# Mutating a nanobody against acyl carrier protein

The target is acyl carrier protein from Bacillota: MDLIFNKLKKILAEVIYADPEDITPETELAPDWGIDAISTAKLIIECENHFKITIHDEDVHTFKTLKNLADYIEEKKSVD

The starting nanobody, numbered sequentially along its chain: QVQLQESGGGLVQAGGSLRLSCAVSGSNFRILLMDWYRQAPGKQRELVASLFFGVSINYADSVKGRFTITRDNAKNTVYLQMNSLKPEDTAVYYCHALIRPNSDTGPIEEYWGQGTQVTVSS

Predicted complex (target, then binder):
């Protein structure tokens, strides 16, 4: 079990008031509209704070699923 | 402190074009989301175009192919280019932003412009 994914799941569940058990690596982050964009922005900022990384704005378009974000974070942490 | 300044509205004939601007003033901030909303008389405010982290763009179905949102990073300004305007596009257009002041430490804050009138005559 990936520690990064488990943390992302908890963060996202809190942001959108969802059950963590309903969140999977395939959970979509690419907001089509509105409130989902705000929630995704909150998730991204909380990830920077928790994992002590910089998420570059130009990379955000690659975060289509929670797995994509988890992989990005794993890559950023591995170059420590 | 962060402030939004809208401009570019006005009266235009159907089929015409307008470009709205929303300038973000201040320093040491990070723009997470820049949106345009509109509100016609008697209707609820609706999301028209969204620019997420400067890279992801979404549009309402009613404006796809006619409106384009862009950002000039040097000026911290977001534009809404509105082409092939229809009387149905008549509304007050509002700039909306989600911003993190003090880009590394501040809380996420939400800002709204005062609105600019767009009127499309037939």

Every structure and effect described here comes from a computer prediction, not a measurement.

## D104R

Q: Binder Asp104, in CDR3, has no steady contact with the target. Hypothetically, would D104R make binding worse or better?

A: Better, the model predicts, and this mutant becomes the template for further mutations. Arg104 makes no steady contact either, and binder Asn58 stops touching target Asp32, so contacts don't explain the gain. A more positive binder may simply suit this acidic target.

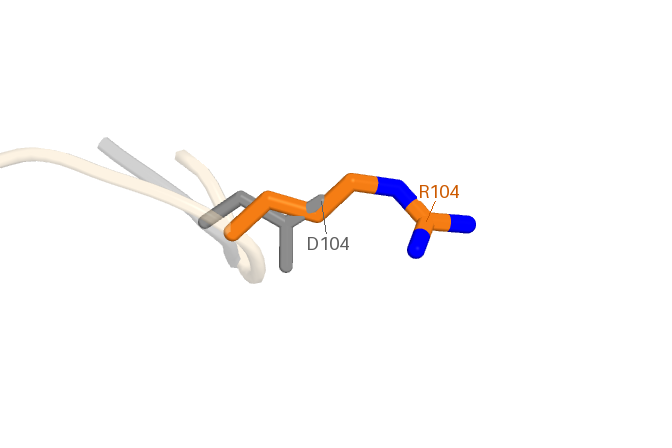
D104R, with the old side chain gray and the new one orange; target residues, blue in close-ups, are too distant to appear. Only one of the repeated predictions is pictured each time, with dashes for its possible hydrogen bonds; a bond that most other predictions lack is treated as absent in the text.

## L33P+F52I+L98P+R100Y

Q: Binder Leu33, Phe52 and Leu98 cover the target helix around Ala37 and Ile38, while binder Arg100 pairs with target Glu48. Is this set likely to improve, impair or maintain binding?

A: It likely impairs binding severely, and the template stays. No reliable complex emerges. Prolines may distort the backbone, but no single mutation can be blamed.

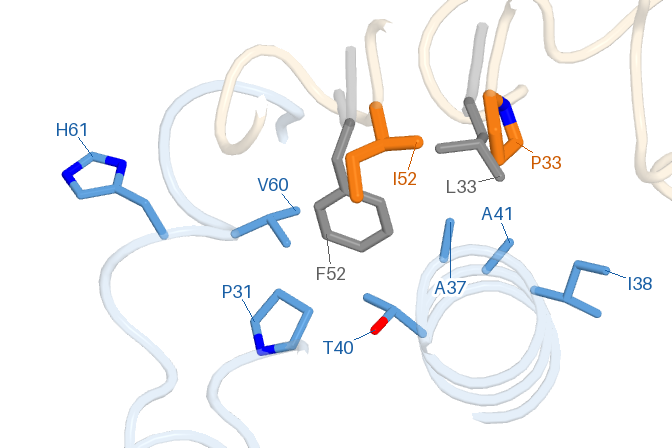
F52I and L33P beside target Ala37, Ile38, Thr40 and Val60.

## R30N+L32W+L33F+L98M

Q: Binder Arg30 forms salt bridges with target Glu48 and Asp57, and the three leucines meet target Ala37, Ile38, Ala41 and Ile45. Is the predicted effect beneficial, detrimental or neutral?

A: Strongly detrimental, so the set is dropped. The model cannot place the binder with confidence. Lost charge pairing and crowding by larger rings are both plausible causes.

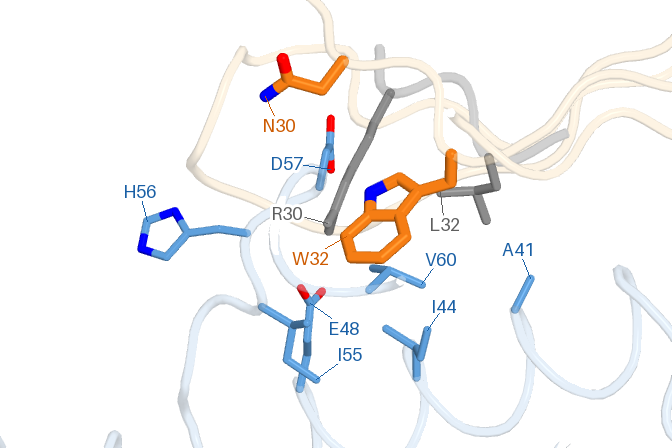
L32W and R30N beside target Ala41, Ile44, Glu48 and Asp57.

## S56V

Q: Binder Ser56, in CDR2, has no consistent partner on the target. What's the computed binding verdict on S56V?

A: Indifferent, so serine stays. Val56 finds no steady partner either, which probably explains why it matters so little.

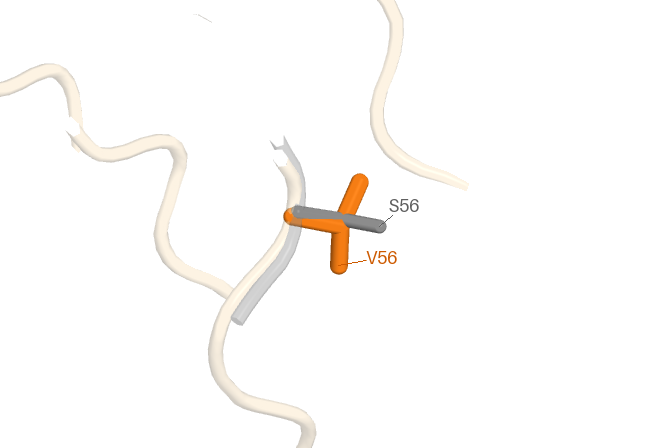
S56V, with no target residue near enough to draw.

## R30Y+F52M

Q: Binder Arg30 pairs with target Glu48 and Asp57, and binder Phe52 lies against target Ala37, Thr40, Ala41 and Val60. In the model, does R30Y+F52M tighten or loosen the complex?

A: It loosens the complex greatly, and neither mutation is kept. The binding position becomes uncertain, perhaps because a positive charge and a well-fitted ring disappear together.

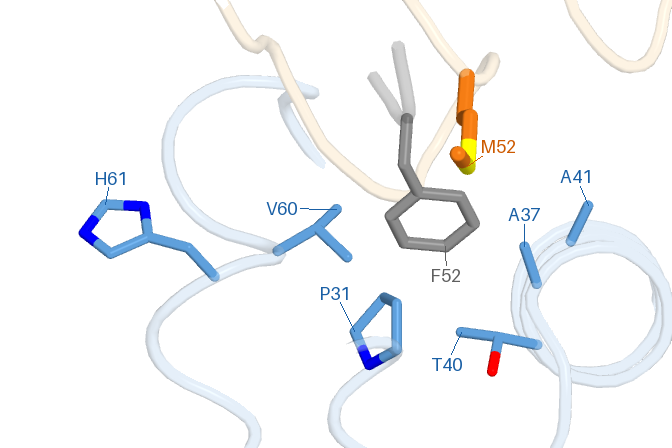
F52M among target Ala37, Thr40, Ala41 and Val60.

## L32F

Q: Binder Leu32, in CDR1, rests on target Ala41 and Ile45. With L32F, would the modelled complex be more or less stable?

A: Less stable, so leucine stays. Phe32 touches the same residues, but binder Phe52 loses target Ala41, and binder Arg100 loses its hydrogen bond to target Asn49. The bulkier ring may push its neighbors out of place.

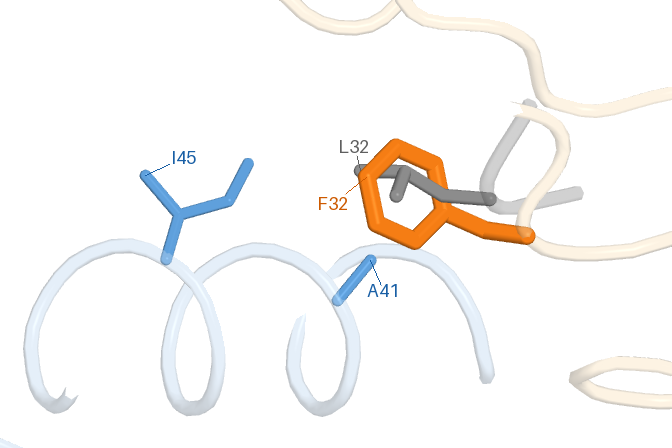
L32F against target Ala41 and Ile45.

## I31S+F53W+I57F+L98W

Q: Binder Phe53 sits against target Ala41, Ile44, Asp57 and Val60, and binder Leu98 against target Ile38. Binder Ile31 and Ile57 only graze the surface. Should we expect this set to improve, impair or maintain binding?

A: It likely impairs binding badly and is discarded. No dependable binding mode appears. The tryptophans may be too large, though neither is tested alone.

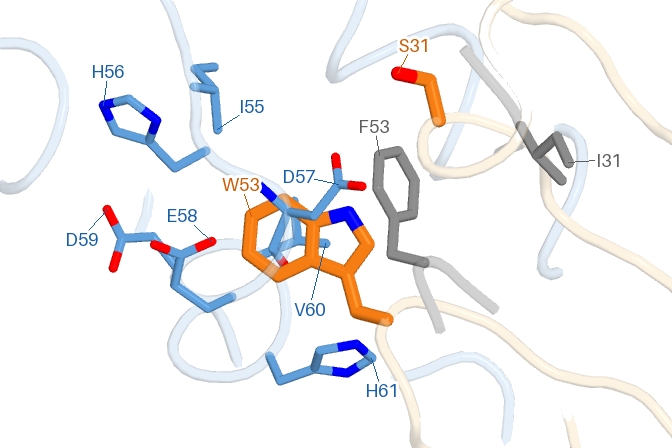
F53W and I31S, overlaid on the template's pose, near target Asp57, Val60 and His61.

## R30K+F52L

Q: Binder Arg30 bridges target Glu48 and Asp57, while binder Phe52 spans from target Ala37 to Val60. Which label fits the prediction for this pair: beneficial, detrimental or neutral?

A: Detrimental, and the template stands. The binder shifts: Lys30 pairs only with target Asp57, and Leu52 keeps only target Thr40 and Ala41. New contacts from binder Leu33 and His96 to target Ile38 don't compensate. Charge and hydrophobicity survive, so reach and shape probably matter too.

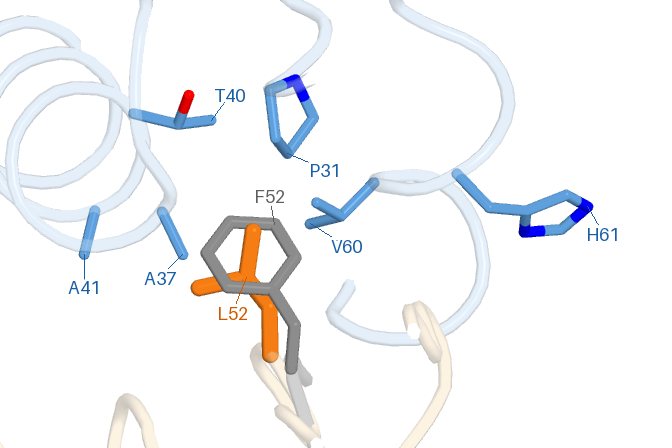
F52L among target Ala37, Thr40, Ala41 and Val60.

## L33Y+L98D

Q: Binder Leu33 touches target Ala37, and binder Leu98 touches target Ile38. What's the predicted verdict on L33Y+L98D?

A: Unfavorable: much weaker predicted binding, so both leucines stay. There is no trustworthy complex to inspect. A charge beside target Ile38 could be costly, as could a large ring at binder position 33.

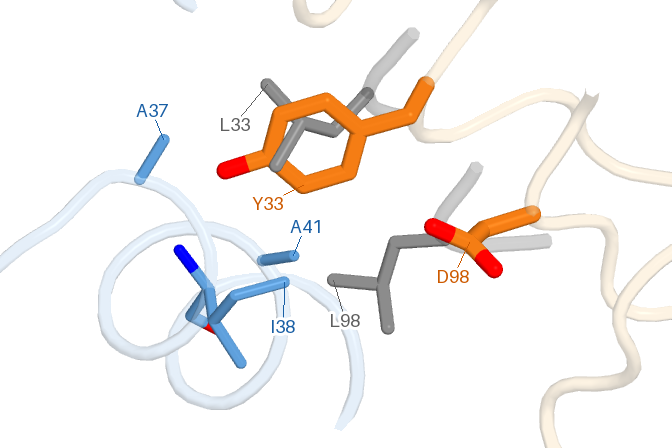
L33Y and L98D beside target Ala37, Ile38 and Ala41.

## R30E+L32I+L98T+R100P

Q: Binder Arg30 and Arg100 both pair with target Glu48, and the two leucines cover target Ile38, Ala41 and Ile45. Do these mutations tighten or loosen the modelled complex?

A: They loosen it drastically and are dropped. The binder's placement is unresolved. Repulsion between binder Glu30 and the target's acids is one possible cause among several.

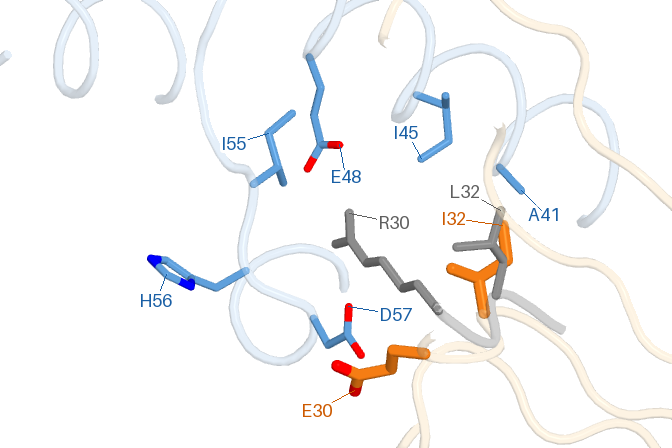
R30E and L32I, overlaid on the template's pose, near target Ile45, Glu48 and Asp57.

## V55P

Q: In the template, binder Val55 leans on target His61. With V55P, would the predicted complex be more or less stable?

A: Far less stable, so valine stays. The model finds no convincing fit. Proline restricts the backbone and may reshape CDR2, which also carries binder Phe52 and Phe53.

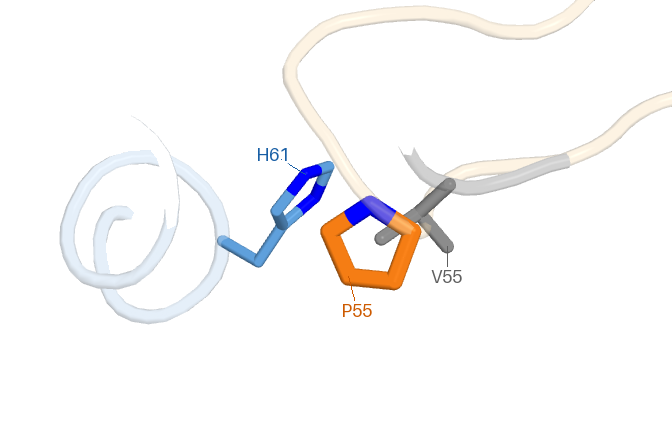
V55P, overlaid on the template's pose, beside target His61.

## R30F+L32I+F52Y+L98V

Q: Binder Arg30 holds target Glu48 and Asp57, while binder Leu32, Phe52 and Leu98 line the target helix from Ala37 to Ile45. Hypothetically, would this mutant bind worse or better?

A: Far worse, by prediction, and it is set aside. Its contacts cannot be read reliably. The missing salt bridges and a hydroxyl added to a largely nonpolar site are reasonable suspects.

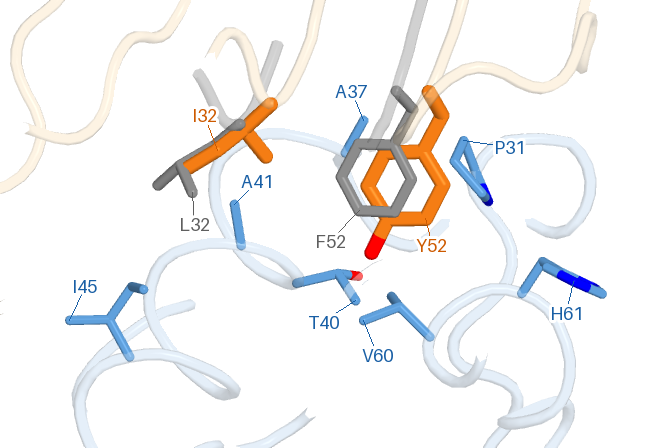
F52Y and L32I near target Ala37, Ala41, Ile45 and Val60.

## L98V

Q: Binder Leu98, in CDR3, rests against target Ile38. Is L98V alone expected to improve, impair or maintain binding?

A: It likely maintains binding, and the template keeps leucine. Val98 still reaches target Ile38, and binder Phe53 gains packing against target His61. A smaller aliphatic group seems sufficient, suggesting that the previous mutant's trouble involves its other mutations.

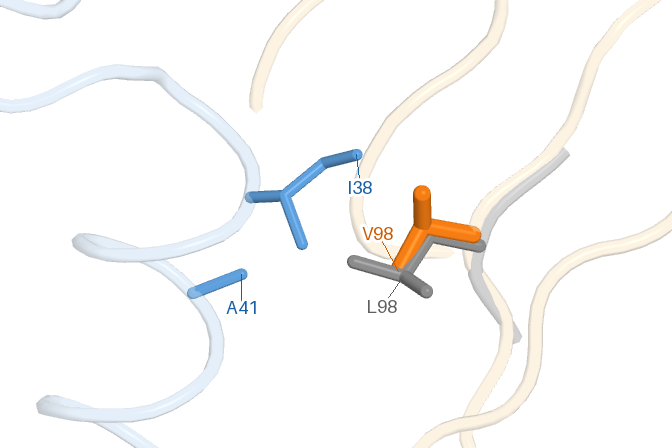
L98V beside target Ile38 and Ala41.

## R100Q+G106P

Q: Binder Arg100 touches target Ile45, pairs with Glu48 and hydrogen-bonds to Asn49. Binder Gly106 just brushes target Ile45 and Asn49. Is R100Q+G106P computed to be beneficial, detrimental or neutral?

A: Beneficial, and both mutations join the template. Gln100 keeps only the contact with target Ile45, while Pro106 settles against target Asn49. New packing and a stiffer CDR3 may outweigh the lost polar bonds, but the mutations' effects cannot be separated.

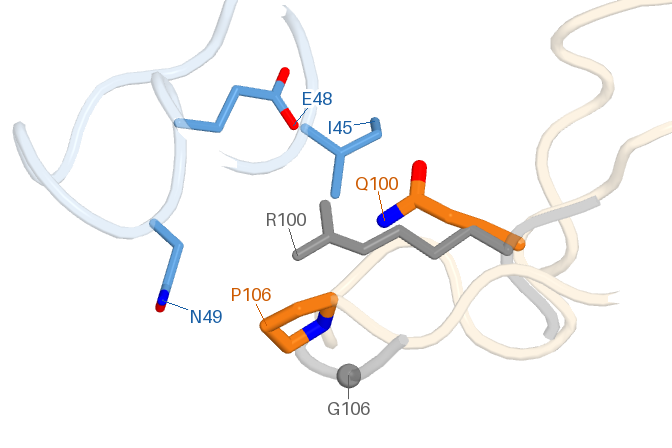
R100Q and G106P beside target Ile45, Glu48 and Asn49.

## F52Y+F53L+N58G+I108F

Q: Binder Phe52 and Phe53 cover the patch around target Ala41 and Val60. Binder Asn58 now meets target Trp33 and the Asp32 backbone, and binder Ile108 lies on target Lys42 and Ile45. What's the model's verdict on changing all four?

A: Unfavorable: far weaker predicted binding, so the template is unchanged. No clear arrangement emerges, possibly because both central phenylalanines are altered at once.

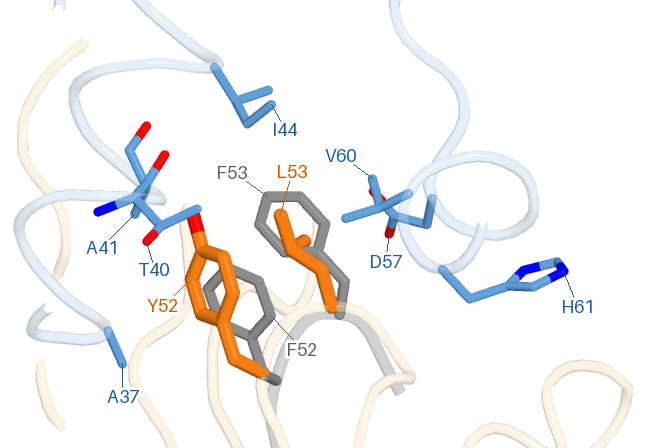
F52Y and F53L among target Ala41, Ile44, Asp57 and Val60.

## N28G+M34V+P107E+I108S

Q: Of these binder residues, only Ile108 steadily touches the target, at Lys42 and Ile45. Does the set tighten or loosen the computed complex?

A: It tightens the complex, and all four enter the template. Ser108 and Glu107 only skim the target helix, and Gly28 and Val34 make no steady contact. Elsewhere, binder Phe52 gains target Ile44 and binder Val55 gains target Glu58. The benefit may be indirect, and no one mutation can claim it.

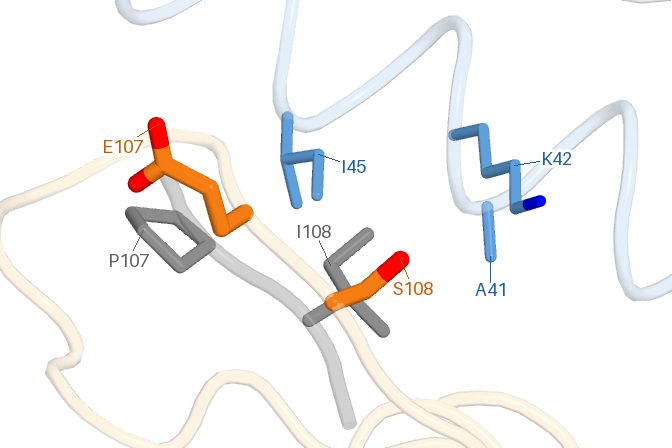
I108S and P107E near target Ala41, Lys42 and Ile45.

## L33F

Q: Binder Leu33, in CDR1, sits on target Ala37. With L33F, would the modelled complex be more or less stable?

A: Less stable, so leucine stays. Phe33 additionally reaches target Ile38, binder Arg71 pairs with target Asp57, and binder Phe52 and Phe53 form backbone hydrogen bonds to target His61. However, the contacts just gained with target Ile44 and Glu58 vanish. The ring may trade a good fit for less useful contacts.

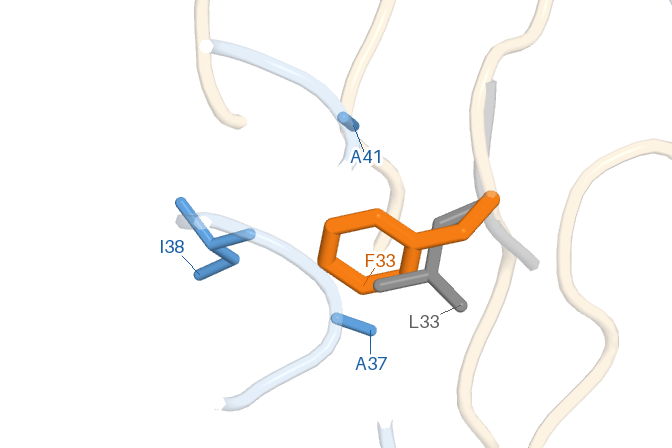
L33F beside target Ala37, Ile38 and Ala41.

## S56V+N58T+S108T+E110Q

Q: Binder Asn58 touches target Trp33, binder Glu110 touches target Ile38, and both serines make only glancing contact. Hypothetically, would this mutant bind worse or better?

A: Neither, the model suggests, so it is not adopted. Val56 now rests on target His61, but binder Thr58 and Leu47 lose target Trp33, and Thr108 and Gln110 hardly reach the target. Gains and losses may cancel.

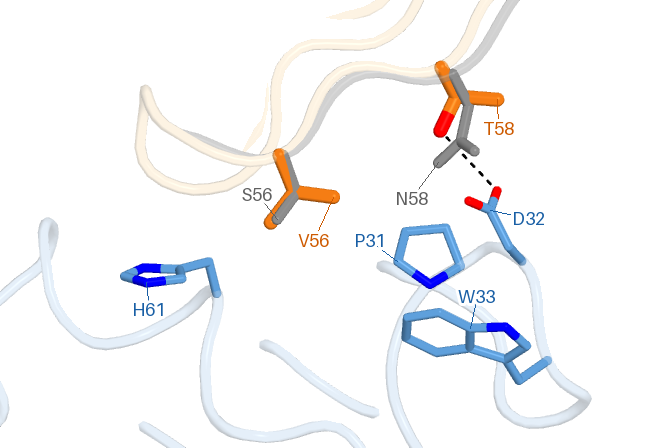
N58T and S56V near target Asp32, Trp33 and His61.

## What this target wants from a binder

The best design carries D104R+R100Q+G106P+N28G+M34V+P107E+I108S. Its predicted binding is far better than the starting nanobody's, though the modelled interface is only moderately certain.

Its sequence: QVQLQESGGGLVQAGGSLRLSCAVSGSGFRILLVDWYRQAPGKQRELVASLFFGVSINYADSVKGRFTITRDNAKNTVYLQMNSLKPEDTAVYYCHALIQPNSRTPESEEYWGQGTQVTVSS

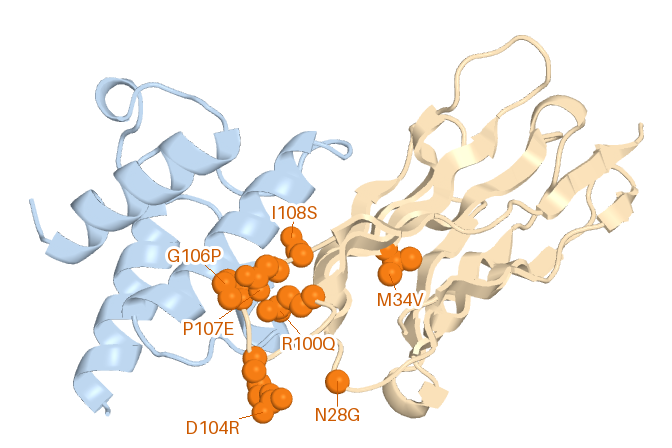
The whole final complex, with the target pale blue, the binder pale orange and mutated side chains as orange spheres.

The predictions favor nonpolar side chains fitted closely to target Ala37, Ile38, Ala41, Ile44, Ile45 and Val60. On the binder, that means phenylalanines at 52 and 53, leucines at 32 and 33, and leucine or valine at 98. They also favor binder Arg30, which reaches target Glu48 and Asp57 and hydrogen-bonds to the Ile55 backbone. The evidence for positions 30, 52 and 53 comes only from combined mutations.

Around this core, binder Val55 meets target Glu58, and binder Leu47, Asn58 and Ala60 meet target Trp33. Every predicted gain includes a change in CDR3, where glutamine at 100 with proline at 106 works well, as does a positive charge at 104.

The predictions argue against phenylalanine at binder positions 32 or 33, proline at 55, and replacing several core residues at once.